# Designing a minibinder against a Salmonella transposase domain

A tyrosine on a short target helix lies against both a helix and a strand of the starting binder, with charged and polar residues around it. The target is an IS4-like transposase domain-containing protein from Salmonella enterica, and the binder has 89 residues. All structures and binding effects here are computed, not measured.

Target: MTPYSPVFLVCYRCRLERLPVQEYHILRASLICDGRSIPLLSRLVPSAKQNNSLIQKEFLDDLHRCVNPKAKVILITDAGFQSAWFRHIKSLGWDFIGRIRGTVQFCLLHDGERWLKITDVRGKASPEYLGAGWLARAEYARCSGHFYLHKRETRGRKNQRSRGRLSSPTTEKEKRTDIPPDRHELACRSPALV

Starting binder: MSLRERMQELKQEARELNRKIRENDDDELKEELEEVAMQIYRILKSLAKKRGYEIIGFDDQTLTLTVRKIGEPAESVYEVGEFFAFLQR

Computed backbone of the complex, before any changes:
């Protein structure tokens, strides 16, 4: 390796978006450039197959064929993806910043093999670094990364829970935290981004 | 129950759980799938080790594995039942 090598950093946002036709989702990768999002690759996916790991792997392979092989790639992904997706990103030599669904388990190395969900974690800041650890409990599915808590942004998502707040003991737990669990998003970053 | 019968039972259970999850993205069903898939994985990992293979990837949705003979760089992909039969020969 020469002492001077240009680094070409490229960030893509990957999303699964429900289409107005309820039977389909669109899997999309867009280039993030100076506050703009330029669509690069889209795949129409039946909603019953939105979490299909083979379809998602093929999409990443297609994206890989479209990208300059010398680029340093970071995928920023929404919460619709799971460990297989992130492991495949790493296998392509890429890095990720992924939002993690509240039901996905993770553990922190400094906390032993104590498996957690986002509802088990409380934070005082946004962002708050939790530590290095593993995403996904099953040995075959584990993906190493660095975990962060973020304060949830208010946006156009429908929130039926605000109208059904009488239905859970979560209300009492929310009184005890600086940042209630329903306001957090967990992010996992690939180790090479540290 | 024989190991072959156990593997067939586990595969059938995993396929059924995957079908249910595709119909209803339910977290309890995903946890059940993970437990079943771990049993399949552990059986195959133990058998593979005896034959000098390591499992470097396993996909619980497609029930496929990526394997490599220890000391060799080449990787091969097998369906669970296919690899089980290979390891039992």
């Amino acid at each position: 390796m020469t002492p001077y090598s240009p680094v070409f950093l490229v960030c893509y946002r990957c999303r699964l978006e429900r289409l107005p036709v309820q039977e389909y989702h669109i899997l999309r990768a867009s280039l993030i450039c100076d506050g703009r999002s330029i669509p690069l690759l889209s795949r129409l996916v039946p909603s019953a197959k939105q979490n299909n790991s083979l379809i998602q792997k093929e999409f990443l392979d297609d994206l890989h064929r479209c990208v300059n092989p010398k680029a340093k790639v970071i995928l920023i992904t929404d919460a619709g993806f799971q460990s297989a997706w992130f492991r495949h990103i790493k296998s392509l030599g890429w890095d990720f910043i992924g939002r993690i669904r509240g039901t996905v388990q993770f553990c922190l190395l400094h906390d032993g093999e104590r498996w957690l969900k986002i509802t088990d974690v409380r934070g005082k800041a946004s962002p708050e670094y939790l530590g290095a650890g593993w995403l996904a409990r099953a040995e075959y599915a584990r993906c190493s990364g660095h975990f962060y808590l973020h304060k949830r942004e208010t946006r156009g998502r429908k929130n039926q829970r605000s109208r059904g707040r009488l239905s859970s003991p979560t209300t009492e737990k929310e009184k005890r935290t600086d940042i209630p669990p329903d306001r957090h998003e967990l992010a996992c970053r690939s180790p090479a981004l540290v | 129950m024989s190991l072959r019968e156990r593997m067939q039972e586990l595969k059938q259970e995993a396929r059924e759980l995957n079908r249910k999850i595709r119909e209803n993205d339910d977290d309890e069903l995903k946890e059940e799938l993970e437990e079943v898939a771990m049993q399949i994985y552990r059986i195959l990992k133990s058998l593979a080790k005896k034959r000098g293979y390591e499992i470097i990837g396993f996909d619980d949705q497609t029930l496929t594995l990526t394997v490599r003979k220890i000391g060799e760089p080449a990787e091969s992909v097998y369906e669970v039942g296919e690899f089980f039969a290979f390891l039992q020969r």

That tyrosine is target Y140. Each design mutates the working design, the best binder so far, and is compared with it.

## 1. K30Q/F58M/V77T

How does K30Q/F58M/V77T compare with the start in affinity?

Result: It is predicted to outperform it and becomes the working design. Q30, in helix 2, removes a positive charge near target R101, plausibly easing repulsion. M58, in strand 1, still rests against target Y140 and adds backbone hydrogen bonds to it and R87. Position 77 makes no lasting contact. No mutation can be credited alone.

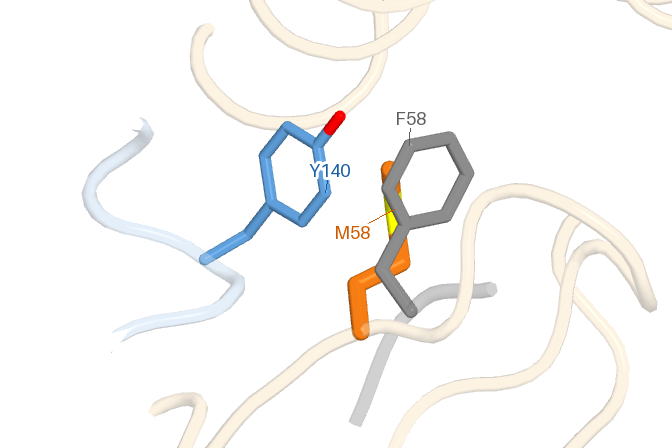
F58M beside target Y140, with the old side chain gray, the new one orange and target residues blue. Throughout, dashed lines are the polar contacts of just the one model drawn; the text follows the consensus of the predictions, so the two can differ.

## 2. R22Q/M38Q

What is the binding verdict on R22Q/M38Q?

Result: Indifferent, with no real change predicted. Q22, in helix 1, settles against target A48. Q38, in helix 2, trades some methionine packing for a hydrogen bond to the target's E139 backbone. Binder Y41 loses its hydrogen bond to E139, so gains and losses may cancel.

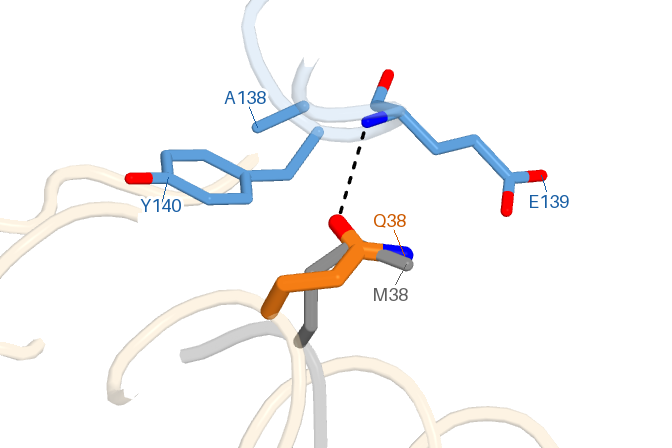
M38Q beside target A138, E139 and Y140.

## 3. E16A/E23A

Does E16A/E23A improve complementarity at the interface?

Result: No, predicted binding is essentially unchanged. These helix 1 positions make no steady target contact as either glutamate or alanine.

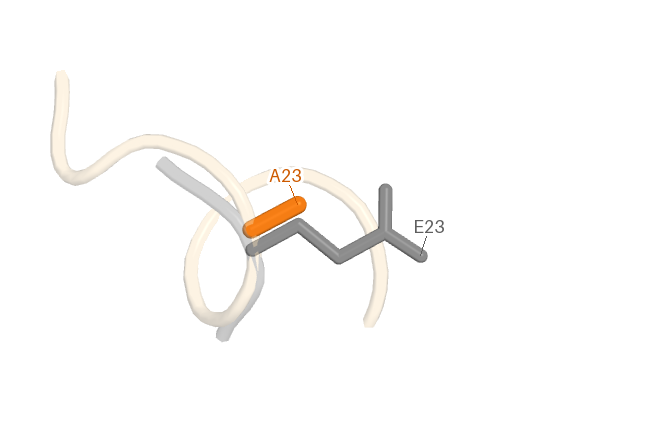
E23A, with the old binder overlaid on the new pose and no target residue close enough to draw.

## 4. R22F/D59E/Q61Y

How should R22F/D59E/Q61Y rank against the working design?

Result: Below it in predicted binding. F22 lies against target S47 and A48, but E59, in strand 1, loses aspartate's hydrogen bond to target S53 and salt bridge to K57. In the following loop, Y61 bonds to the target's A48 backbone instead of N51 and S53. Added aromatic packing apparently fails to replace these polar links.

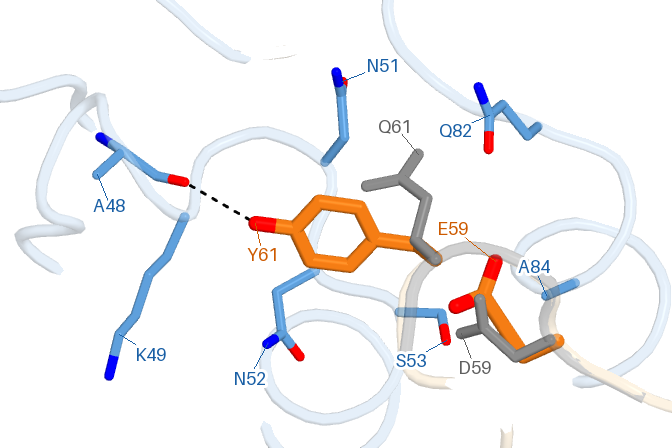
Q61Y and D59E near target A48, N51, N52 and S53, with the old binder overlaid on the new pose.

## 5. M38N/M58F

What is M38N/M58F likely to do to binding?

Result: Enhance it, by prediction, so both mutations are kept. N38's short amide hydrogen-bonds to the target's E139 backbone while still touching A138 and Y140. The restored F58 packs against Y140 without methionine's backbone bonds. Binder D27 and E31 also form salt bridges with target R101 and K117, respectively.

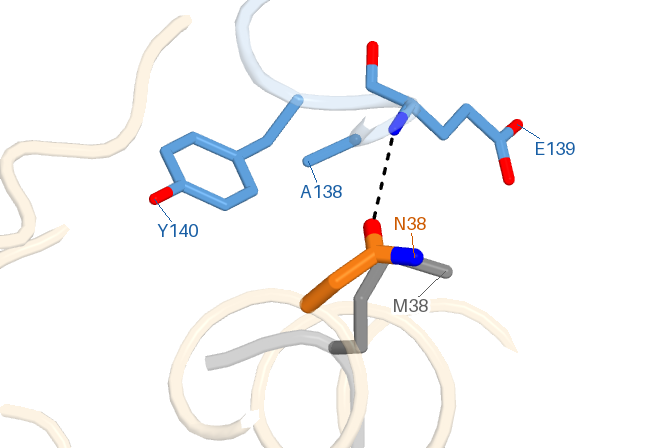
M38N beside target A138, E139 and Y140.

## 6. R22E/N38K/Y41V

How does R22E/N38K/Y41V compare in affinity?

Result: It is predicted to fall far short. No reliable pose emerges, so the new contacts are unknown. R22 only grazed the target, whereas N38 and Y41 both contacted target E139 and Y140. A long cation and a small branched side chain may fit that patch poorly.

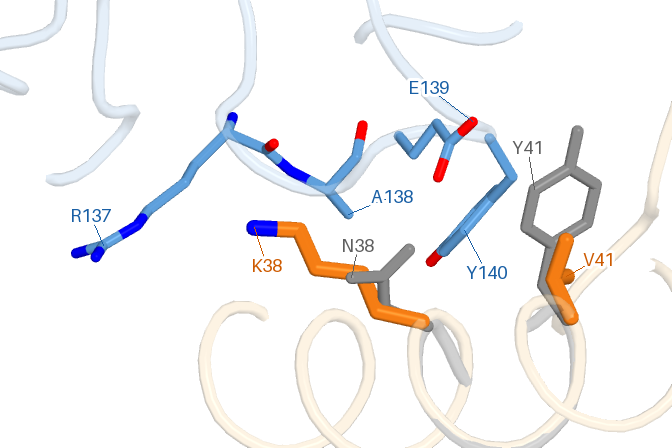
N38K and Y41V near target A138, E139 and Y140, with the variant overlaid on the earlier pose.

## 7. N38D/D59E

What is the verdict on N38D/D59E?

Result: No real change in predicted binding. D38 preserves the backbone hydrogen bond, though it puts a negative charge beside target E139. E59 keeps the bond to target S53 and pairs with K57, suggesting that glutamate here need not explain design 4's loss.

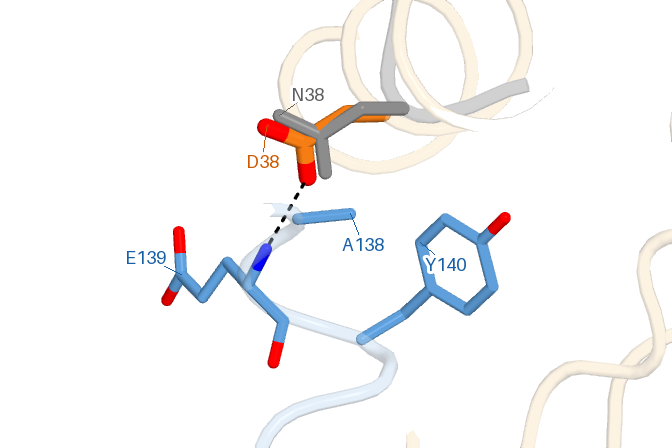
N38D beside target A138, E139 and Y140.

## 8. E31Q/E34L/K45Q

Does E31Q/E34L/K45Q improve complementarity?

Result: No, predicted binding worsens sharply. Helix 2 loses two salt bridges, binder E31 to target K117 and binder K45 to target E139. Neutral glutamine replaces neither, and L34's new packing against target Y140 apparently cannot compensate.

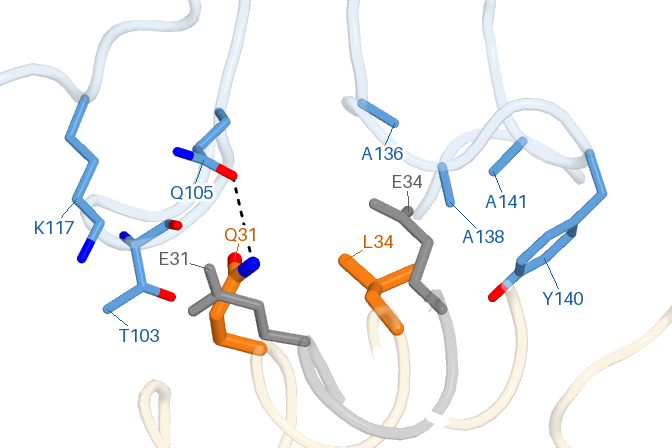
E31Q and E34L near target T103, K117, A138 and Y140.

## 9. D60K/Q61H

Where should D60K/Q61H rank?

Result: Far below the working design in predicted binding. D60's carboxylate hydrogen-bonded to target Y140, while K60 bonds to target Q82 instead. H61 merely leans on target N51, losing glutamine's bonds to N51 and S53. This loop seems to need precisely placed polar groups.

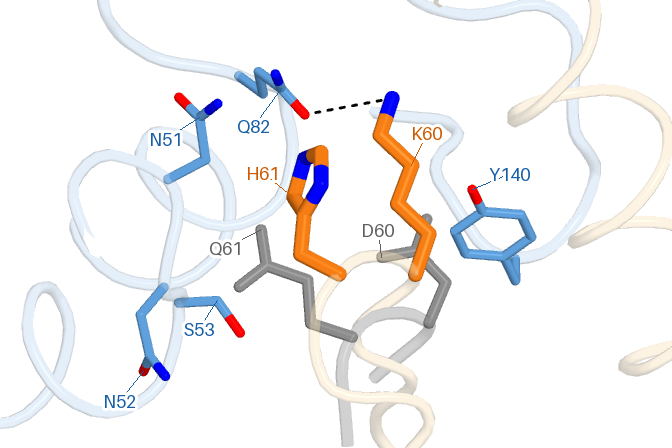
Q61H and D60K near target N51, S53, Q82 and Y140.

## 10. D27S/N38L

What is D27S/N38L likely to do?

Result: Greatly diminish predicted binding. S27, in helix 2, still touches target T103 but loses the salt bridge to R101. L38 contacts target Y140, yet its hydrocarbon side chain cannot bond to the E139 backbone. Methionine lacked that bond too, so leucine's branched shape or the lost charge at 27 may also matter.

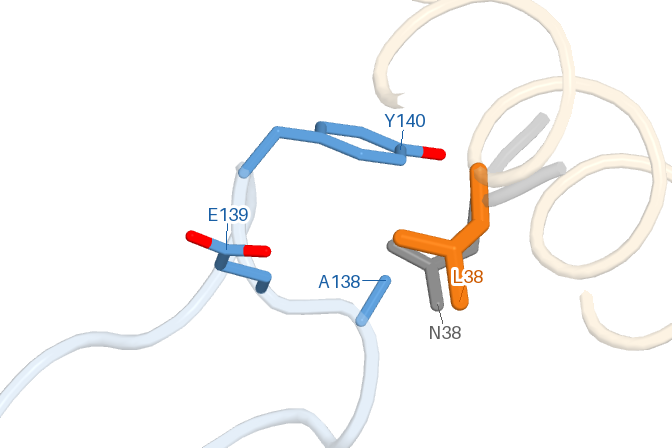
N38L beside target A138, E139 and Y140.

## 11. R22E/D25P

How does R22E/D25P compare in affinity?

Result: It is predicted to outperform the working design and replaces it. Reversing the charge at 22 turns a glancing contact into a salt bridge with target K49, and binder Q30 now meets target Q82. P25 gives up aspartate's links to target N51 and R101, though proline may stiffen the loop between the helices. R22E now looks an unlikely cause of design 6's loss.

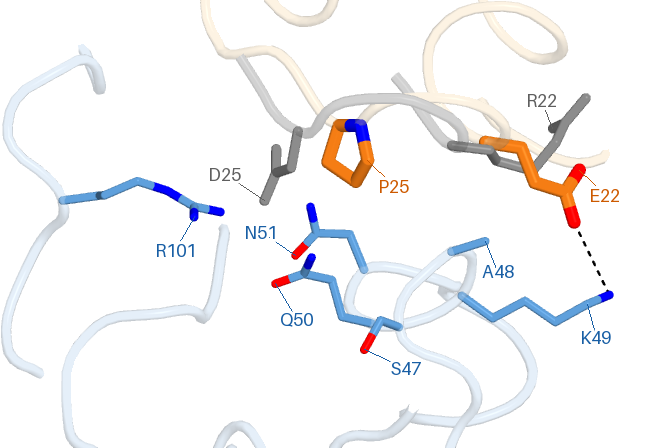
D25P and R22E near target K49, Q50, N51 and R101.

## 12. E22W/R42Y

What is the verdict on E22W/R42Y?

Result: Unfavorable, with much weaker predicted binding. W22 packs against target K49, and Y42, in helix 2, hydrogen-bonds to target E139. Both replace salt bridges, suggesting that these partners prefer opposite charges to aromatic rings.

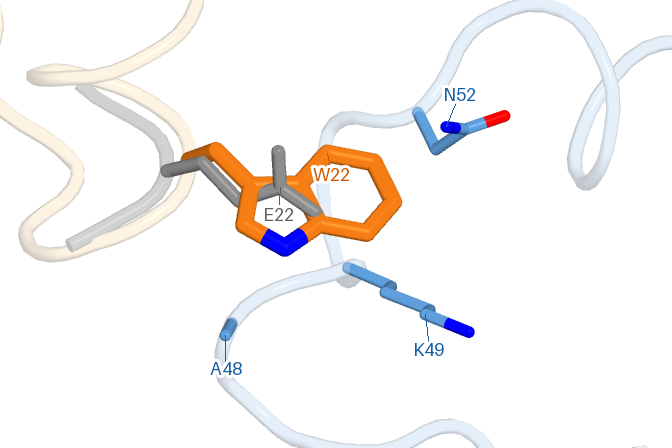
E22W beside target A48, K49 and N52.

## 13. E34D/D60G

Does E34D/D60G improve complementarity?

Result: No, modelled binding worsens. Position 34 only brushes target A138 and Y140 with either acid. G60 loses the hydrogen bond and most contact with Y140, and may loosen the loop, making it the likelier cause.

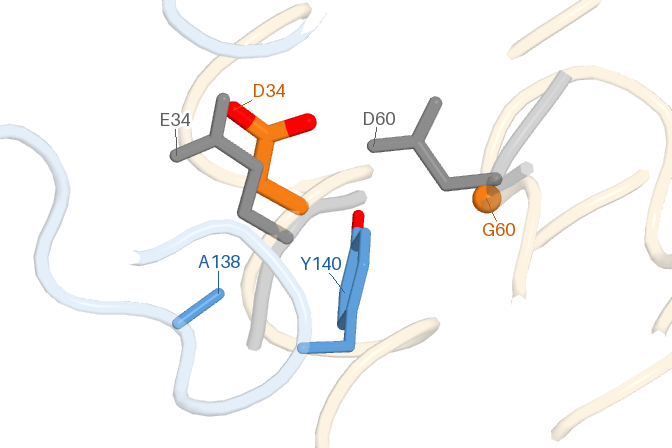
E34D and D60G beside target A138 and Y140.

## 14. E35D/A37M/F58M

How should E35D/A37M/F58M rank?

Result: Below the working design in predicted binding. Position 35 stays clear of the target, and 37 and 58 touch target Y140 before and after, so the contacts do not explain the drop. M58 does lack the backbone bonds it made in design 1.

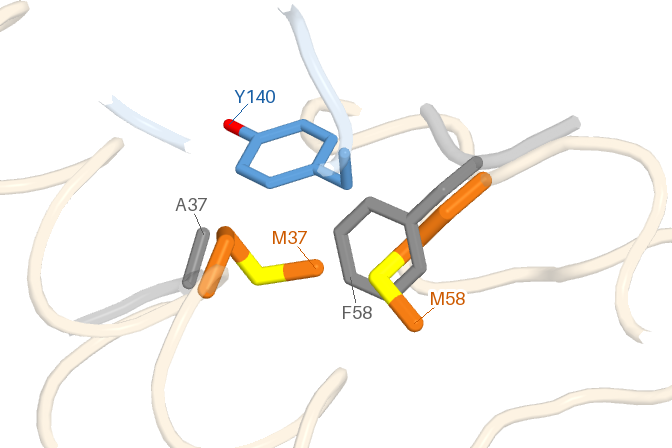
F58M and A37M beside target Y140.

## 15. N38D/G57E

What is N38D/G57E likely to do?

Result: Little or nothing to predicted binding. Binder E57, in strand 1, adds a salt bridge to target K57. D38 again keeps its backbone bond, but like charges near target E139, and between binder R42 and target R142, may offset the gain.

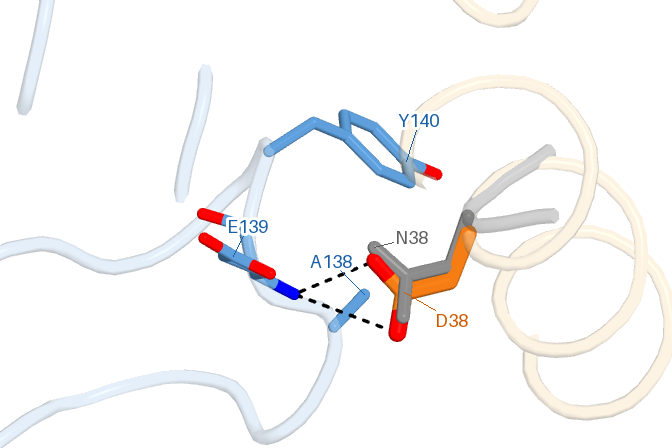
N38D beside target A138, E139 and Y140.

## 16. E31H/K45L/F58Y

How does E31H/K45L/F58Y compare in affinity?

Result: It is predicted to fall short. Y58 keeps the aromatic contact with target Y140, but H31 and L45 lose their hold on target K117 and E139. As in design 8, removing both salt bridges accompanies a drop.

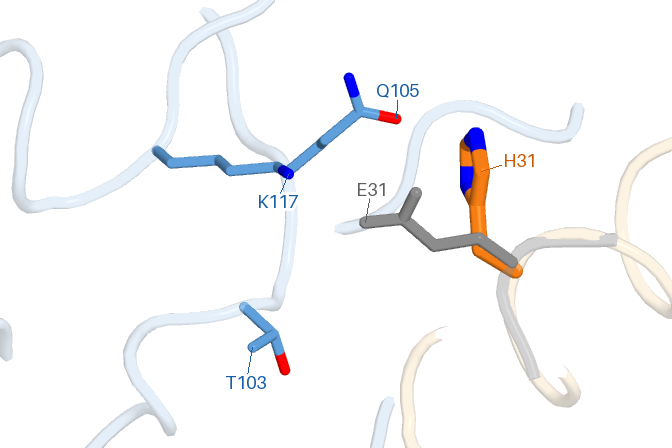
E31H near target T103, Q105 and K117.

## 17. E22Y/P25T

What is the verdict on E22Y/P25T?

Result: Unfavorable, with weaker predicted binding. Y22 offers target K49 a hydrogen bond and packing in place of a salt bridge. T25 bonds to the target's A48 backbone and touches N51, while binder Q30 leaves target Q82. The new contacts seem not to repay the lost charge or proline's rigidity.

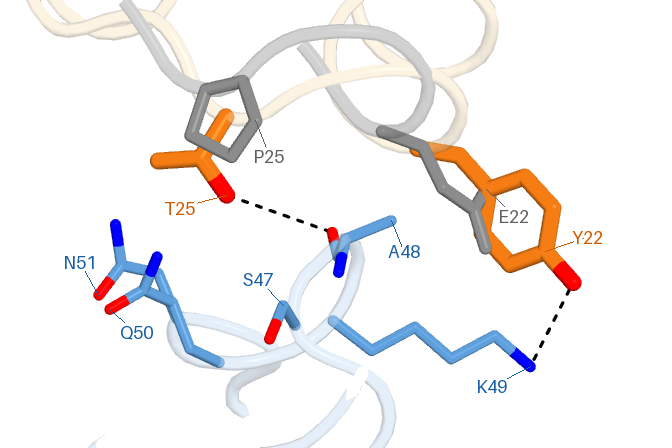
P25T and E22Y near target A48, K49 and N51.

## What this target wants

Design 11 is the best overall, differing from the start by R22E/D25P/K30Q/M38N/V77T. It is predicted to bind far better, with a confidently modelled interface.

Final binder: MSLRERMQELKQEARELNRKIEENPDDELQEELEEVANQIYRILKSLAKKRGYEIIGFDDQTLTLTVRKIGEPAESTYEVGEFFAFLQR

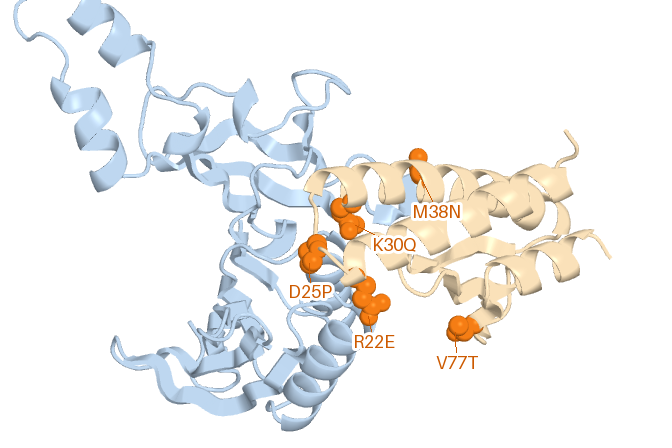
The final complex, with the target pale blue, the binder pale orange and side chains that differ from the start as orange spheres.

Every design changes several residues, so individual preferences remain inferences. The predictions favor enclosing target Y140 with a small residue at binder 37, aromatic rings at 41 and 58, and a hydrogen-bonding aspartate at 60. Binder 38 suits a short polar side chain that reaches the target's E139 backbone, with asparagine preferred and aspartate tolerated. Binder Q61 and an acid at 59 supply hydrogen bonds to the target's N51–S53 stretch.

Around this core, the predictions favor opposite charges: acids at binder 22, 27 and 31 for target K49, R101 and K117, and bases at 42 and 45 for target E139. Proline at 25 and neutral glutamine at 30 accompany predicted gains. They disfavor trading salt bridges for neutral or aromatic contacts, placing lysine or leucine at 38, and disturbing the hydrogen bonds at 60 and 61.